# Changes at the interface between an antibody Fv and a Microgenomates nucleotidyltransferase

## The target and its site

The target is a nucleotidyltransferase from the Microgenomates group, and the chain used here may be only one domain of it.

Target sequence: MSDKRKDYRLYLLDIKSSCAKISKYTKGISETNFKKDHKTVDAVIKNLEVIGEAASKILPQIREKTHEIEWGKIVSMRNKLIHEYFDLNVDIVWETVTKDIPALKKQVNQALKK

The site is mostly helical, with a loop running from Tyr85 to Asn89 across it. Three kinds of surface lie close together. Acidic residues (Asp42, Glu84, Asp87, Glu95, Asp100) invite positive charge. Hydrophobic residues (Ile74, Met77, Leu81, Leu88, Ile92, Leu104) offer greasy patches. Lysines (Lys35, Lys73, Lys80, Lys99) make the charge uneven.

The binder is an antibody Fv, with its heavy chain written HC and its light chain LC. Residues in both proteins are numbered sequentially along each chain.

Starting design, HC then LC: VH: EVQLVESGGGVVQPGGSLRLSCAASGFDILFYSIHWVRQAPGKGLEWVSVIIYYKGKRYYADSVKGRFSISRDDSKNSLYLQMNSLRTEDTALYYCAKVPPAVIRFMGKKPSKDYVWGQGTTVTVSS VL: QSVLTQPPSASGTPGQRVTISCSGSSSNIGGSGVNWYQQLPGTAPKLLIYSGDKRSSGVPDRFSGSKSGTSASLAISGLQSEDEADYYCAAYDKSRGKVFGGGTKLTVL

Backbone model:
């Protein structure tokens, strides 16, 4: 049987990896160039889906130990992204990349130290 | 200032065609989903069509599929609705609108402003 | 007509609290944020509430929204005569795109 703490750590590592990919794909890019770069935008969105999928697999009682992470919002965003008719605001994607992803990286790294 | 201005409405016979325009100012129309919504005289709001930012996919209400075509022109910062095979039930005030997105940030607040509707352009389909 | 169901009318007196319901399904309200619009006579709709419970800029805090399951509600407390308008709920539907309720005509008595 797997240890629940081992399962939790594996999902945190998946989130960390996808955050790192998003940061790598968008390193040094201007807002204007990002908005026009459909390949990079698509890669970012796919990694946001991976982050949300991994977050959805973390048990609720484990989430309570990492209050600073906005688990409900992360899972909700993924659920909206997989619908065919989703209405995506480019400013939301850019702010997610430049503000939310760096914050999530810090929070995940801190959670991995425990 | 964010604004949307519709034009191109008029009176046509059933079976006729019209092309509506929606000129955007204060933002780049390419990066946002802009909707067409109509309101028949004395009736409620009915969604018509959207072209979305992500992959430029286009969606239509069942009532207009196959007859209406949405498009945009980045160089003119404008959205268009080509309306063919018009019917009397297409008679309405047609709005274009920049509305709140379905997807939100997972760690922050959405912008709470710059969601606007134009004043509308009237389409009358009668014999 | 509309995928989302609203009462066709509502009324109240100044100072009272009025609620307007919006009923949908798992294919729309169940998985989507709900927007509320106010339409004064002869004007374009104005956004009041987005994402179910968030007020748009400049909207007084006496307007509030809530969502539970496949239903949503707009509440107006401290009712004022200028609140007399048509009110529409809107949501994203998996198969139909954006959908509106049929509208509620609010009368302030």
């Amino acid at each position: 049987m797997s240890d629940k703490r081992k399962d939790y750590r594996l999902y945190l590592l998946d989130i960390k990896s996808s955050c790192a990919k998003i940061s790598k794909y968008t390193k040094g890019i201007s807002e204007t160039n990002f908005k026009k770069d459909h390949k990079t935008v698509d890669a970012v969105i796919k990694n946001l889906e991976v982050i949300g999928e991994a977050a959805s697999k973390i048990l609720p009682q484990i989430r309570e130990k990492t209050h600073e992470i906005e688990w409900g919002k992360i899972v909700s965003m993924r659920n909206k992204l997989i619908h065919e008719y989703f209405d995506l605001n480019v400013d939301i994607v850019w702010e997610t990349v430049t503000k939310d992803i760096p914050a999530l990286k810090k929070q995940v790294n801190q959670a991995l130290k425990k | 200032e964010v604004q949307l201005v519709e034009s191109g409405g008029g009176v046509v016979q059933p079976g006729g065609s019209l092309r509506l325009s929606c000129a955007a100012s204060g933002f780049d129309i390419l990066f946002y989903s802009i909707h067409w919504v109509r309101q028949a005289p004395g009736k409620g709001l009915e969604w018509v069509s959207v072209i979305i930012y992500y992959k430029g996919k286009r969606y239509y209400a069942d009532s207009v599929k196959g007859r209406f075509s949405i498009s945009r022109d980045d160089s003119k910062n404008s959205l268009y609705l080509q309306m063919n095979s018009l019917r009397t039930e297409d008679t309405a005030l047609y709005y274009c609108a920049k509305v709140p997105p379905a997807v939100i940030r997972f760690m922050g607040k959405k912008p709470s402003k710059d969601y606007v509707w134009g004043q509308g352009t009237t389409v009358t389909v009668s014999s | 007509q509309s995928v989302l169901t609203q009462p066709p009318s509502a009324s109240g007196t100044p100072g009272q609290r009025v609620t307007i319901s919006c009923s949908g399904s798992s294919s729309n309200i169940g998985g989507s944020g709900v927007n509320w619009y106010q339409q004064l006579p002869g004007t374009a709709p104005k956004l009041l509430i987005y994402s179910g419970d968030k007020r748009s800029s400049g909207v007084p805090d006496r307007f509030s929204g809530s969502k539970s399951g496949t239903s949503a509600s707009l509440a107006i407390s401290g009712l004022q005569s200028e609140d007399e308008a048509d009110y529409y709920c809107a949501a994203y539907d998996k198969s139909r795109g954006k959908v509106f309720g049929g509208g509620t005509k609010l009368t302030v008595l």

Both the structures and the effects are computed, not measured: each effect reported below rests on how a structure prediction model scores the interface. Whether any of these designs binds in reality is unknown. Each mutant is compared with the working design, meaning the best one so far.

## HC Y53N with HC G108L

HC Tyr53, in CDR-H2, uses its side chain to hydrogen-bond the backbone of target Lys35 and rests against target Val90. HC Gly108, in CDR-H3, has no steady contact with the target. This mutant shortens the first to asparagine and gives the second a leucine side chain.

The double mutant is predicted to bind much more weakly, and the working design stays as it is. The model offers no reliable placement for either new residue, so there are no new contacts to read. Loss of the aromatic ring at HC 53 may contribute, but the two changes cannot be separated.

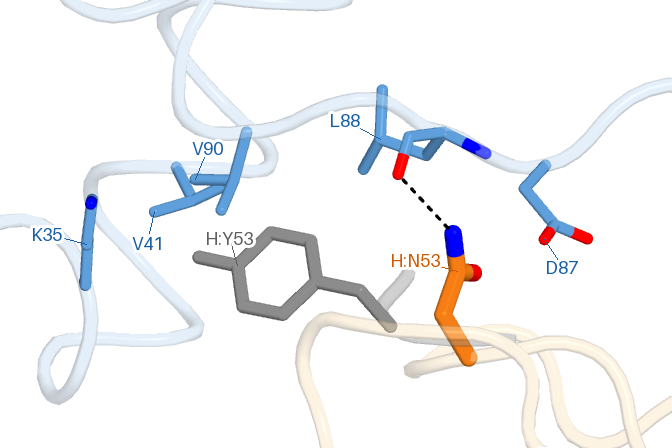
Close-up of HC Y53N near target Lys35, Val41, Asp87, Leu88 and Val90, with the old side chain in gray, the new one in orange and target residues in blue. These views use one predicted model apiece and draw its polar contacts as dashes; a bond that most other predictions lack is treated as absent in the text.

## HC Y59F with HC F106H

HC Tyr59, in CDR-H2, sits against target Tyr85. HC Phe106, in CDR-H3, fills a largely hydrophobic pocket formed by target Lys73, Ile74, Met77, Thr96, Asp100 and Leu104. The mutant removes a hydroxyl at the first position and puts a polar histidine ring at the second.

It ranks far lower than the working design and is not kept. Again no trustworthy pose emerges. A more polar ring among Ile74, Met77 and Leu104 is a plausible cost, though Y59F may share the blame.

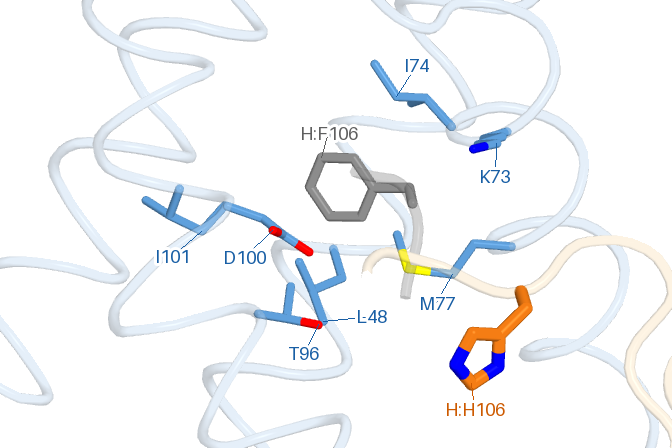
Close-up of HC F106H laid onto the earlier design's pose, with target Leu48, Lys73, Ile74, Met77, Thr96, Asp100 and Ile101.

## LC Y92W

LC Tyr92, in CDR-L3, packs against target Phe86. Tryptophan keeps an aromatic side chain there but makes it larger.

This change is expected to hurt, and the working design keeps its tyrosine. The tryptophan cannot be placed with confidence. Its extra bulk may fit poorly beside Phe86, but no contacts are available to confirm this.

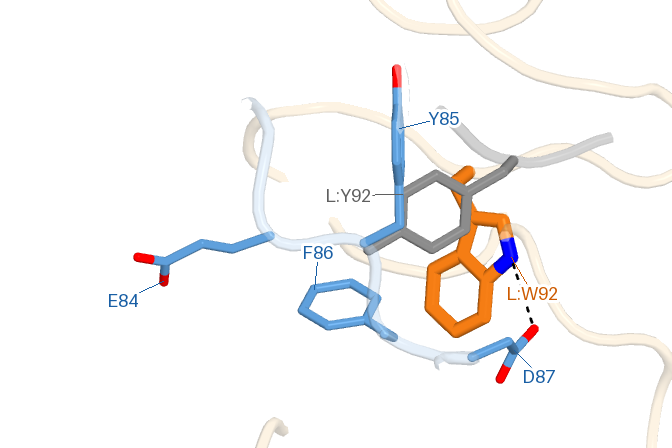
Close-up of LC Y92W with target Glu84, Tyr85, Phe86 and Asp87.

## HC F106Y

This mutant returns to HC Phe106 and its pocket of target Lys73, Ile74, Met77, Thr96, Asp100 and Leu104. Tyrosine keeps the ring and adds only a hydroxyl.

A predicted loss follows, so phenylalanine remains. No dependable pose is available for the tyrosine. Since this change stands alone, the loss belongs to it, and the likely reason is the added polar group in a mainly hydrophobic pocket.

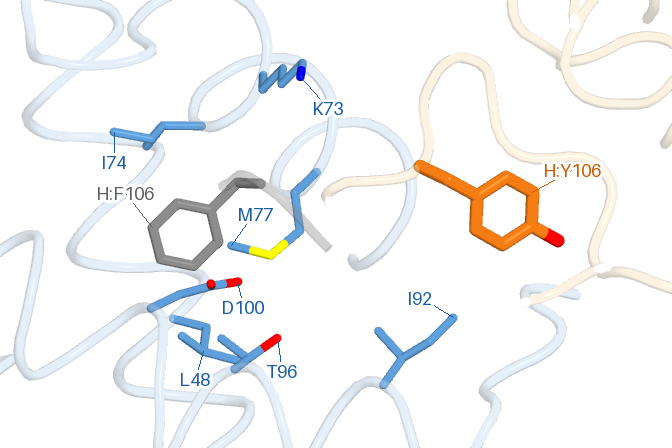
Close-up of HC F106Y laid onto the earlier design's pose, with target Leu48, Lys73, Ile74, Met77, Ile92, Thr96 and Asp100.

## HC A102V

HC Ala102, in CDR-H3, pairs with target Asp87 through a hydrogen bond between the two backbones. Its small side chain adds little. Valine is larger and still hydrophobic.

The mutant is predicted to bind more tightly and becomes the working design. The backbone hydrogen bond to Asp87 survives, while the valine side chain now reaches target Lys80, Glu84, Asp87 and Leu88. The added hydrophobic surface probably accounts for the gain.

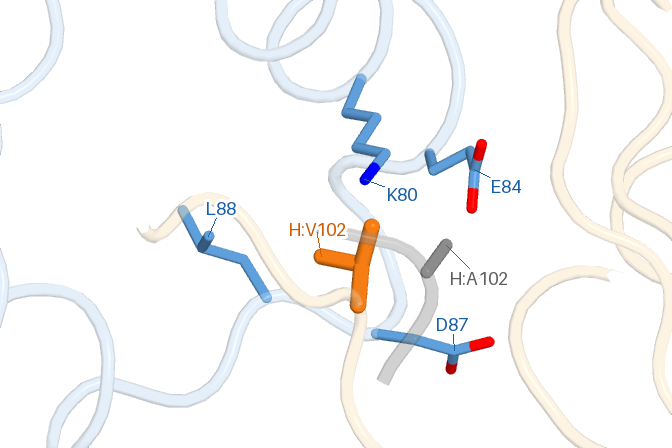
Close-up of HC A102V with target Lys80, Glu84, Asp87 and Leu88.

## LC S32Y

LC Ser32, in CDR-L1, lies against target Glu84. Tyrosine is a much bigger, aromatic replacement.

The mutant ranks lower, and serine is retained. Yet the tyrosine touches both His83 and Glu84 on the target, one residue more than before. The contacts therefore do not explain the loss.

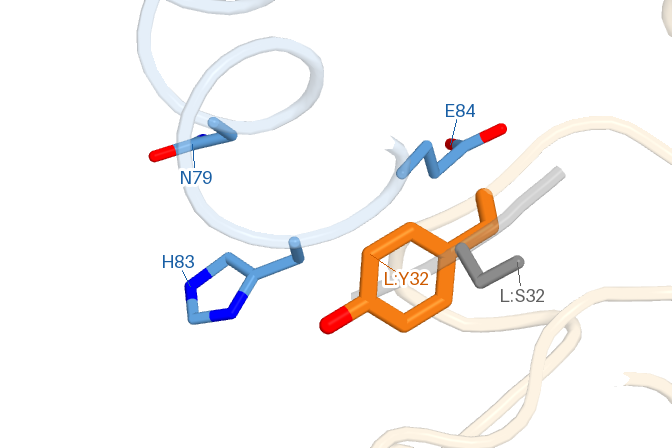
Close-up of LC S32Y with target Asn79, His83 and Glu84.

## HC Y54R

HC Tyr54, in CDR-H2, hydrogen-bonds target Asp42 and packs on Asp42 and Ile45. Arginine replaces a neutral ring with a long, positively charged chain.

This change is predicted to stabilize the complex, and it is carried forward. HC Arg54 forms a salt bridge with Asp42 and still covers Ile45. Nearby, HC Tyr53 now meets target Val41, and HC Val99 meets Asp87. Pairing opposite charges at Asp42 is the likeliest source of the gain.

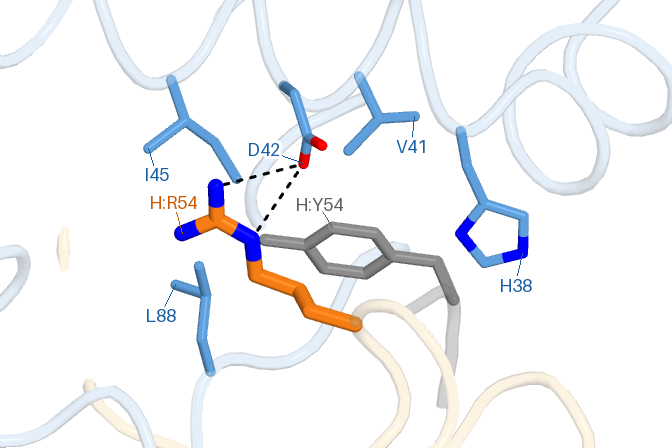
Close-up of HC Y54R with target His38, Val41, Asp42, Ile45 and Leu88.

## LC Y92T with LC G97L

LC Tyr92 in the working design packs on target His83 and Phe86. LC Gly97, also in CDR-L3, only grazes Phe86. The mutant trades the tyrosine for a small threonine and the glycine for a bulky leucine.

The pair is predicted to bind more weakly, and neither change is kept. Threonine retains only a marginal contact with His83, and leucine reaches Phe86 no better than glycine did. HC Tyr32 also loses its packing on target Asp91. The lost aromatic surface at LC 92 may matter, but the result belongs to the pair.

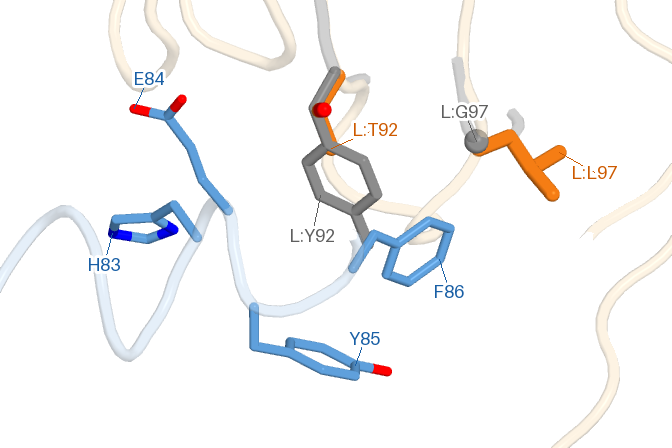
Close-up of LC Y92T and LC G97L with target His83, Glu84, Tyr85 and Phe86.

## HC M107S with LC G31N and LC K98Y

HC Met107, in CDR-H3, makes a backbone hydrogen bond to target Asp100 and packs on Asp100, Ala103 and Leu104. LC Gly31, in CDR-L1, lightly touches His83 and Glu84. LC Lys98, in CDR-L3, forms a salt bridge with Asp87. The changes install a small polar serine, an asparagine and a neutral tyrosine.

The triple mutant ranks far below the working design and is dropped. The predicted pose moves, and all three new residues make only faint contacts. The hydrogen bond at HC 107 and the salt bridge at LC 98 are both gone. Losing them probably hurts, but their shares cannot be divided.

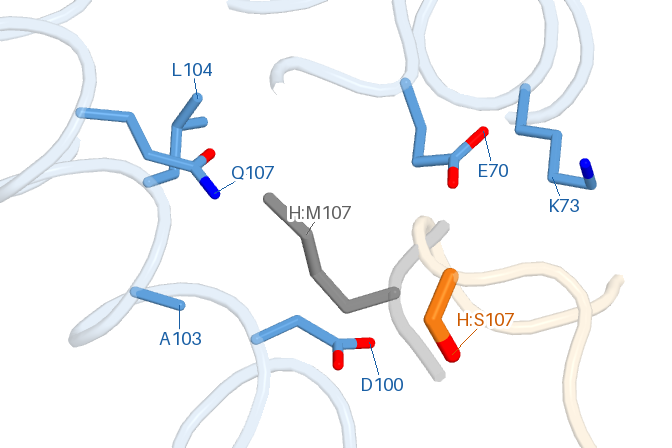
Close-up of HC M107S with target Glu70, Lys73, Asp100, Ala103, Leu104 and Gln107.

## HC R105D

HC Arg105, in CDR-H3, forms salt bridges with target Glu95 and Asp100 and also packs on Thr96 and Lys99. Aspartate reverses its charge.

A large predicted loss results, and arginine stays. HC Asp105 keeps only a slight contact with target Lys73, and the whole pose shifts. Contacts from HC Ser33, Val99 and Val102 to the Phe86–Asp87 stretch disappear too. The probable reason is simple: a negative side chain cannot pair with two acids, and is repelled by them.

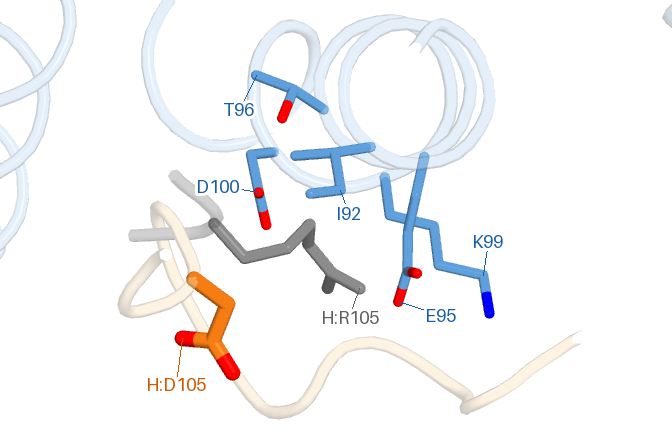
Close-up of HC R105D with target Ile92, Glu95, Thr96, Lys99 and Asp100.

## HC L30E with HC P111T and LC G31N

HC Leu30, in CDR-H1, has no steady target contact. HC Pro111, in CDR-H3, packs on target Ile92. LC Gly31 brushes His83 and Glu84. They become glutamate, threonine and asparagine.

Together the changes yield a predicted gain, and all three enter the working design. LC Asn31 now packs on His83, HC Glu30 still touches nothing steadily, and HC Thr111 gives up the contact with Ile92. The new light-chain contact is a possible contributor, but no single change can be credited.

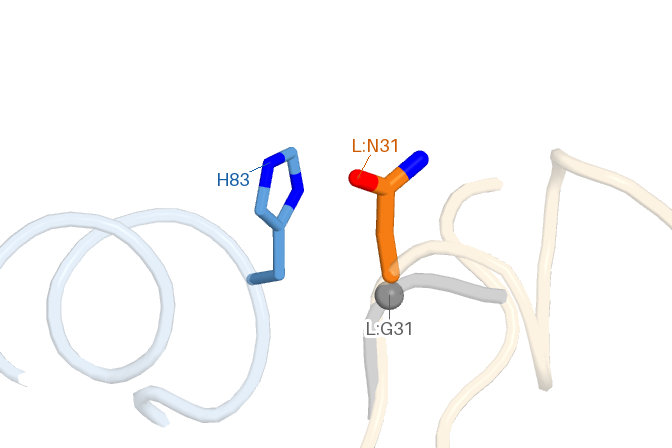
Close-up of LC G31N with target His83.

## HC P101Q

HC Pro101, in CDR-H3, packs on target Asn89 and Ile92. Glutamine is longer, more flexible and polar.

The mutant ranks about level with the working design, which keeps its proline. HC Gln101 covers the same two residues, while HC Ile104 and HC Arg105 each pick up contact with Ile92. Preserved packing fits the neutral outcome.

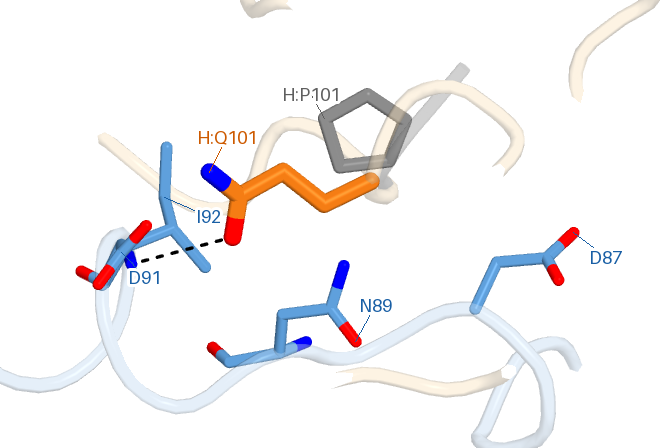
Close-up of HC P101Q with target Asp87, Asn89, Asp91 and Ile92.

## HC K109G with HC K113D

HC Lys109 and HC Lys113 both lie in CDR-H3, and neither holds a steady target contact. The mutant removes one positive charge with glycine and reverses the other with aspartate.

This pair is expected to help, and both changes are adopted. Neither new residue touches the target steadily, so the contacts leave the gain unexplained.

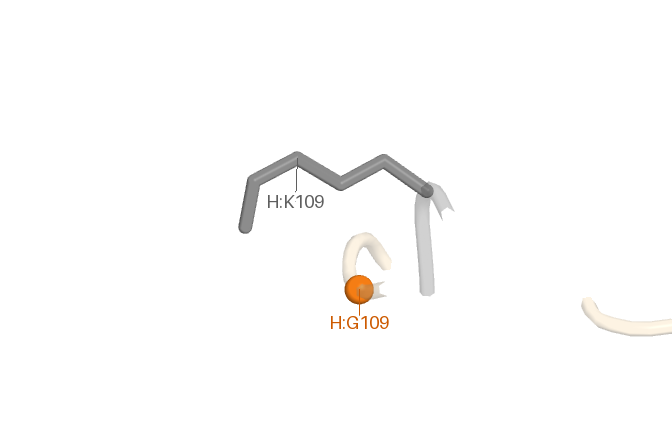
Close-up of HC K109G, where no target residue is close enough to be drawn.

## HC I52Y with HC M107T

HC Ile52, in CDR-H2, packs on target Phe86. HC Met107 again supplies its backbone hydrogen bond to Asp100 and packs on Asp100, Ala103 and Leu104. The mutant introduces tyrosine at the first position and threonine at the second.

It is predicted to destabilize the complex severely, so the working design is unchanged. This happens despite new hydrogen bonds, from HC Tyr52 to the backbone of Tyr85 and from HC Thr107 to Asp100. In exchange, HC 107 loses Ala103 and Leu104, and HC Tyr53 loses its hold on Lys35, His38 and Val41. Less hydrophobic cover at HC 107 may be part of the cost, but the pair leaves this open.

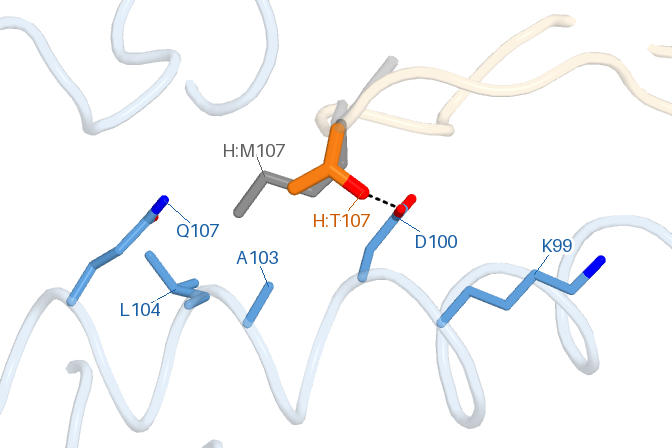
Close-up of HC M107T with target Lys99, Asp100, Ala103, Leu104 and Gln107.

## HC V103N with HC S112R

HC Val103, in CDR-H3, gives a backbone hydrogen bond to target Lys80. HC Ser112, further along the loop, just reaches Ile92. Asparagine makes the first side chain polar, and arginine makes the second long and positive.

The double mutant ranks higher and becomes the working design. HC Asn103 preserves the backbone hydrogen bond. HC Arg112 packs on Ile92 and forms a salt bridge with Glu95, while HC Arg105 also gains contact with Ile92. The new charge pairing is a likely contributor, although V103N is not tested apart from it.

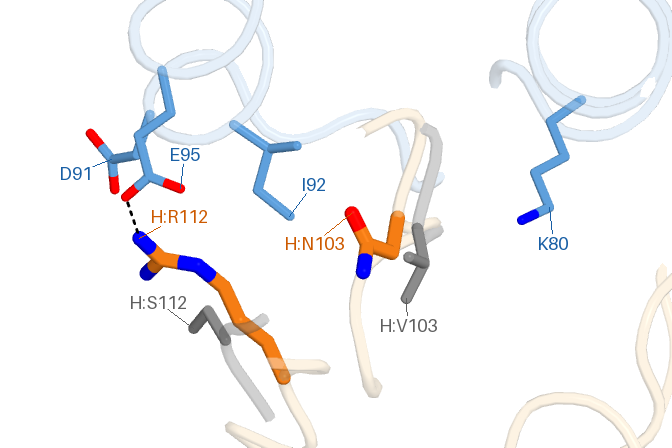
Close-up of HC S112R and HC V103N with target Lys80, Asp91, Ile92 and Glu95.

## The final design

The last working design is the overall best, and it ranks far above the starting design. It carries HC L30E, Y54R, A102V, V103N, K109G, P111T, S112R and K113D, together with LC G31N.

Final design, HC then LC: VH: EVQLVESGGGVVQPGGSLRLSCAASGFDIEFYSIHWVRQAPGKGLEWVSVIIYRKGKRYYADSVKGRFSISRDDSKNSLYLQMNSLRTEDTALYYCAKVPPVNIRFMGGKTRDDYVWGQGTTVTVSS VL: QSVLTQPPSASGTPGQRVTISCSGSSSNIGNSGVNWYQQLPGTAPKLLIYSGDKRSSGVPDRFSGSKSGTSASLAISGLQSEDEADYYCAAYDKSRGKVFGGGTKLTVL

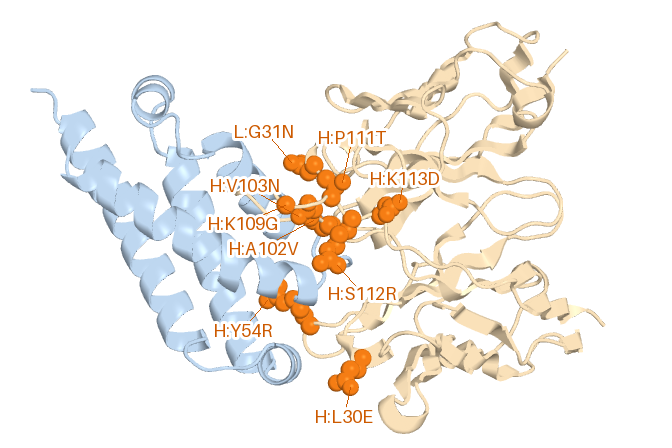
The whole final complex, with the target in pale blue, the binder in pale orange and the side chains that differ from the start as orange spheres.

## What this target wants from a binder

The predictions favor positive side chains facing the target's acids. HC Arg54 suits Asp42, where HC Lys55 also forms a salt bridge. HC Arg105 suits Glu95 and Asp100, and reversing its charge is costly. HC Arg112 adds a second partner for Glu95, with its benefit known only alongside V103N.

They also favor a purely hydrophobic ring at HC 106, in the pocket around Ile74, Met77 and Leu104. Tyrosine alone is worse there, and histidine fails in company with another change. HC Met107 covers the neighboring Ala103 and Leu104; both smaller, polar replacements appear in much poorer mutants, though never alone. At HC 102, valine beats alanine while the backbone bond to Asp87 is kept.

Beside His83 and Phe86, tyrosine remains the best choice seen at LC 92: tryptophan is worse, and threonine is worse when paired with G97L. LC 32 favors serine over tyrosine. HC Tyr53 is best left alone on present evidence, though Y53N is tested only with G108L. HC 101 tolerates either proline or glutamine.

What to avoid, then, is negative charge facing Glu95 and Asp100, polar groups in the HC 106 pocket, and extra bulk at LC 32 or LC 92. Some gains, such as that of K109G with K113D, come without any new contact, so contacts alone are an incomplete guide.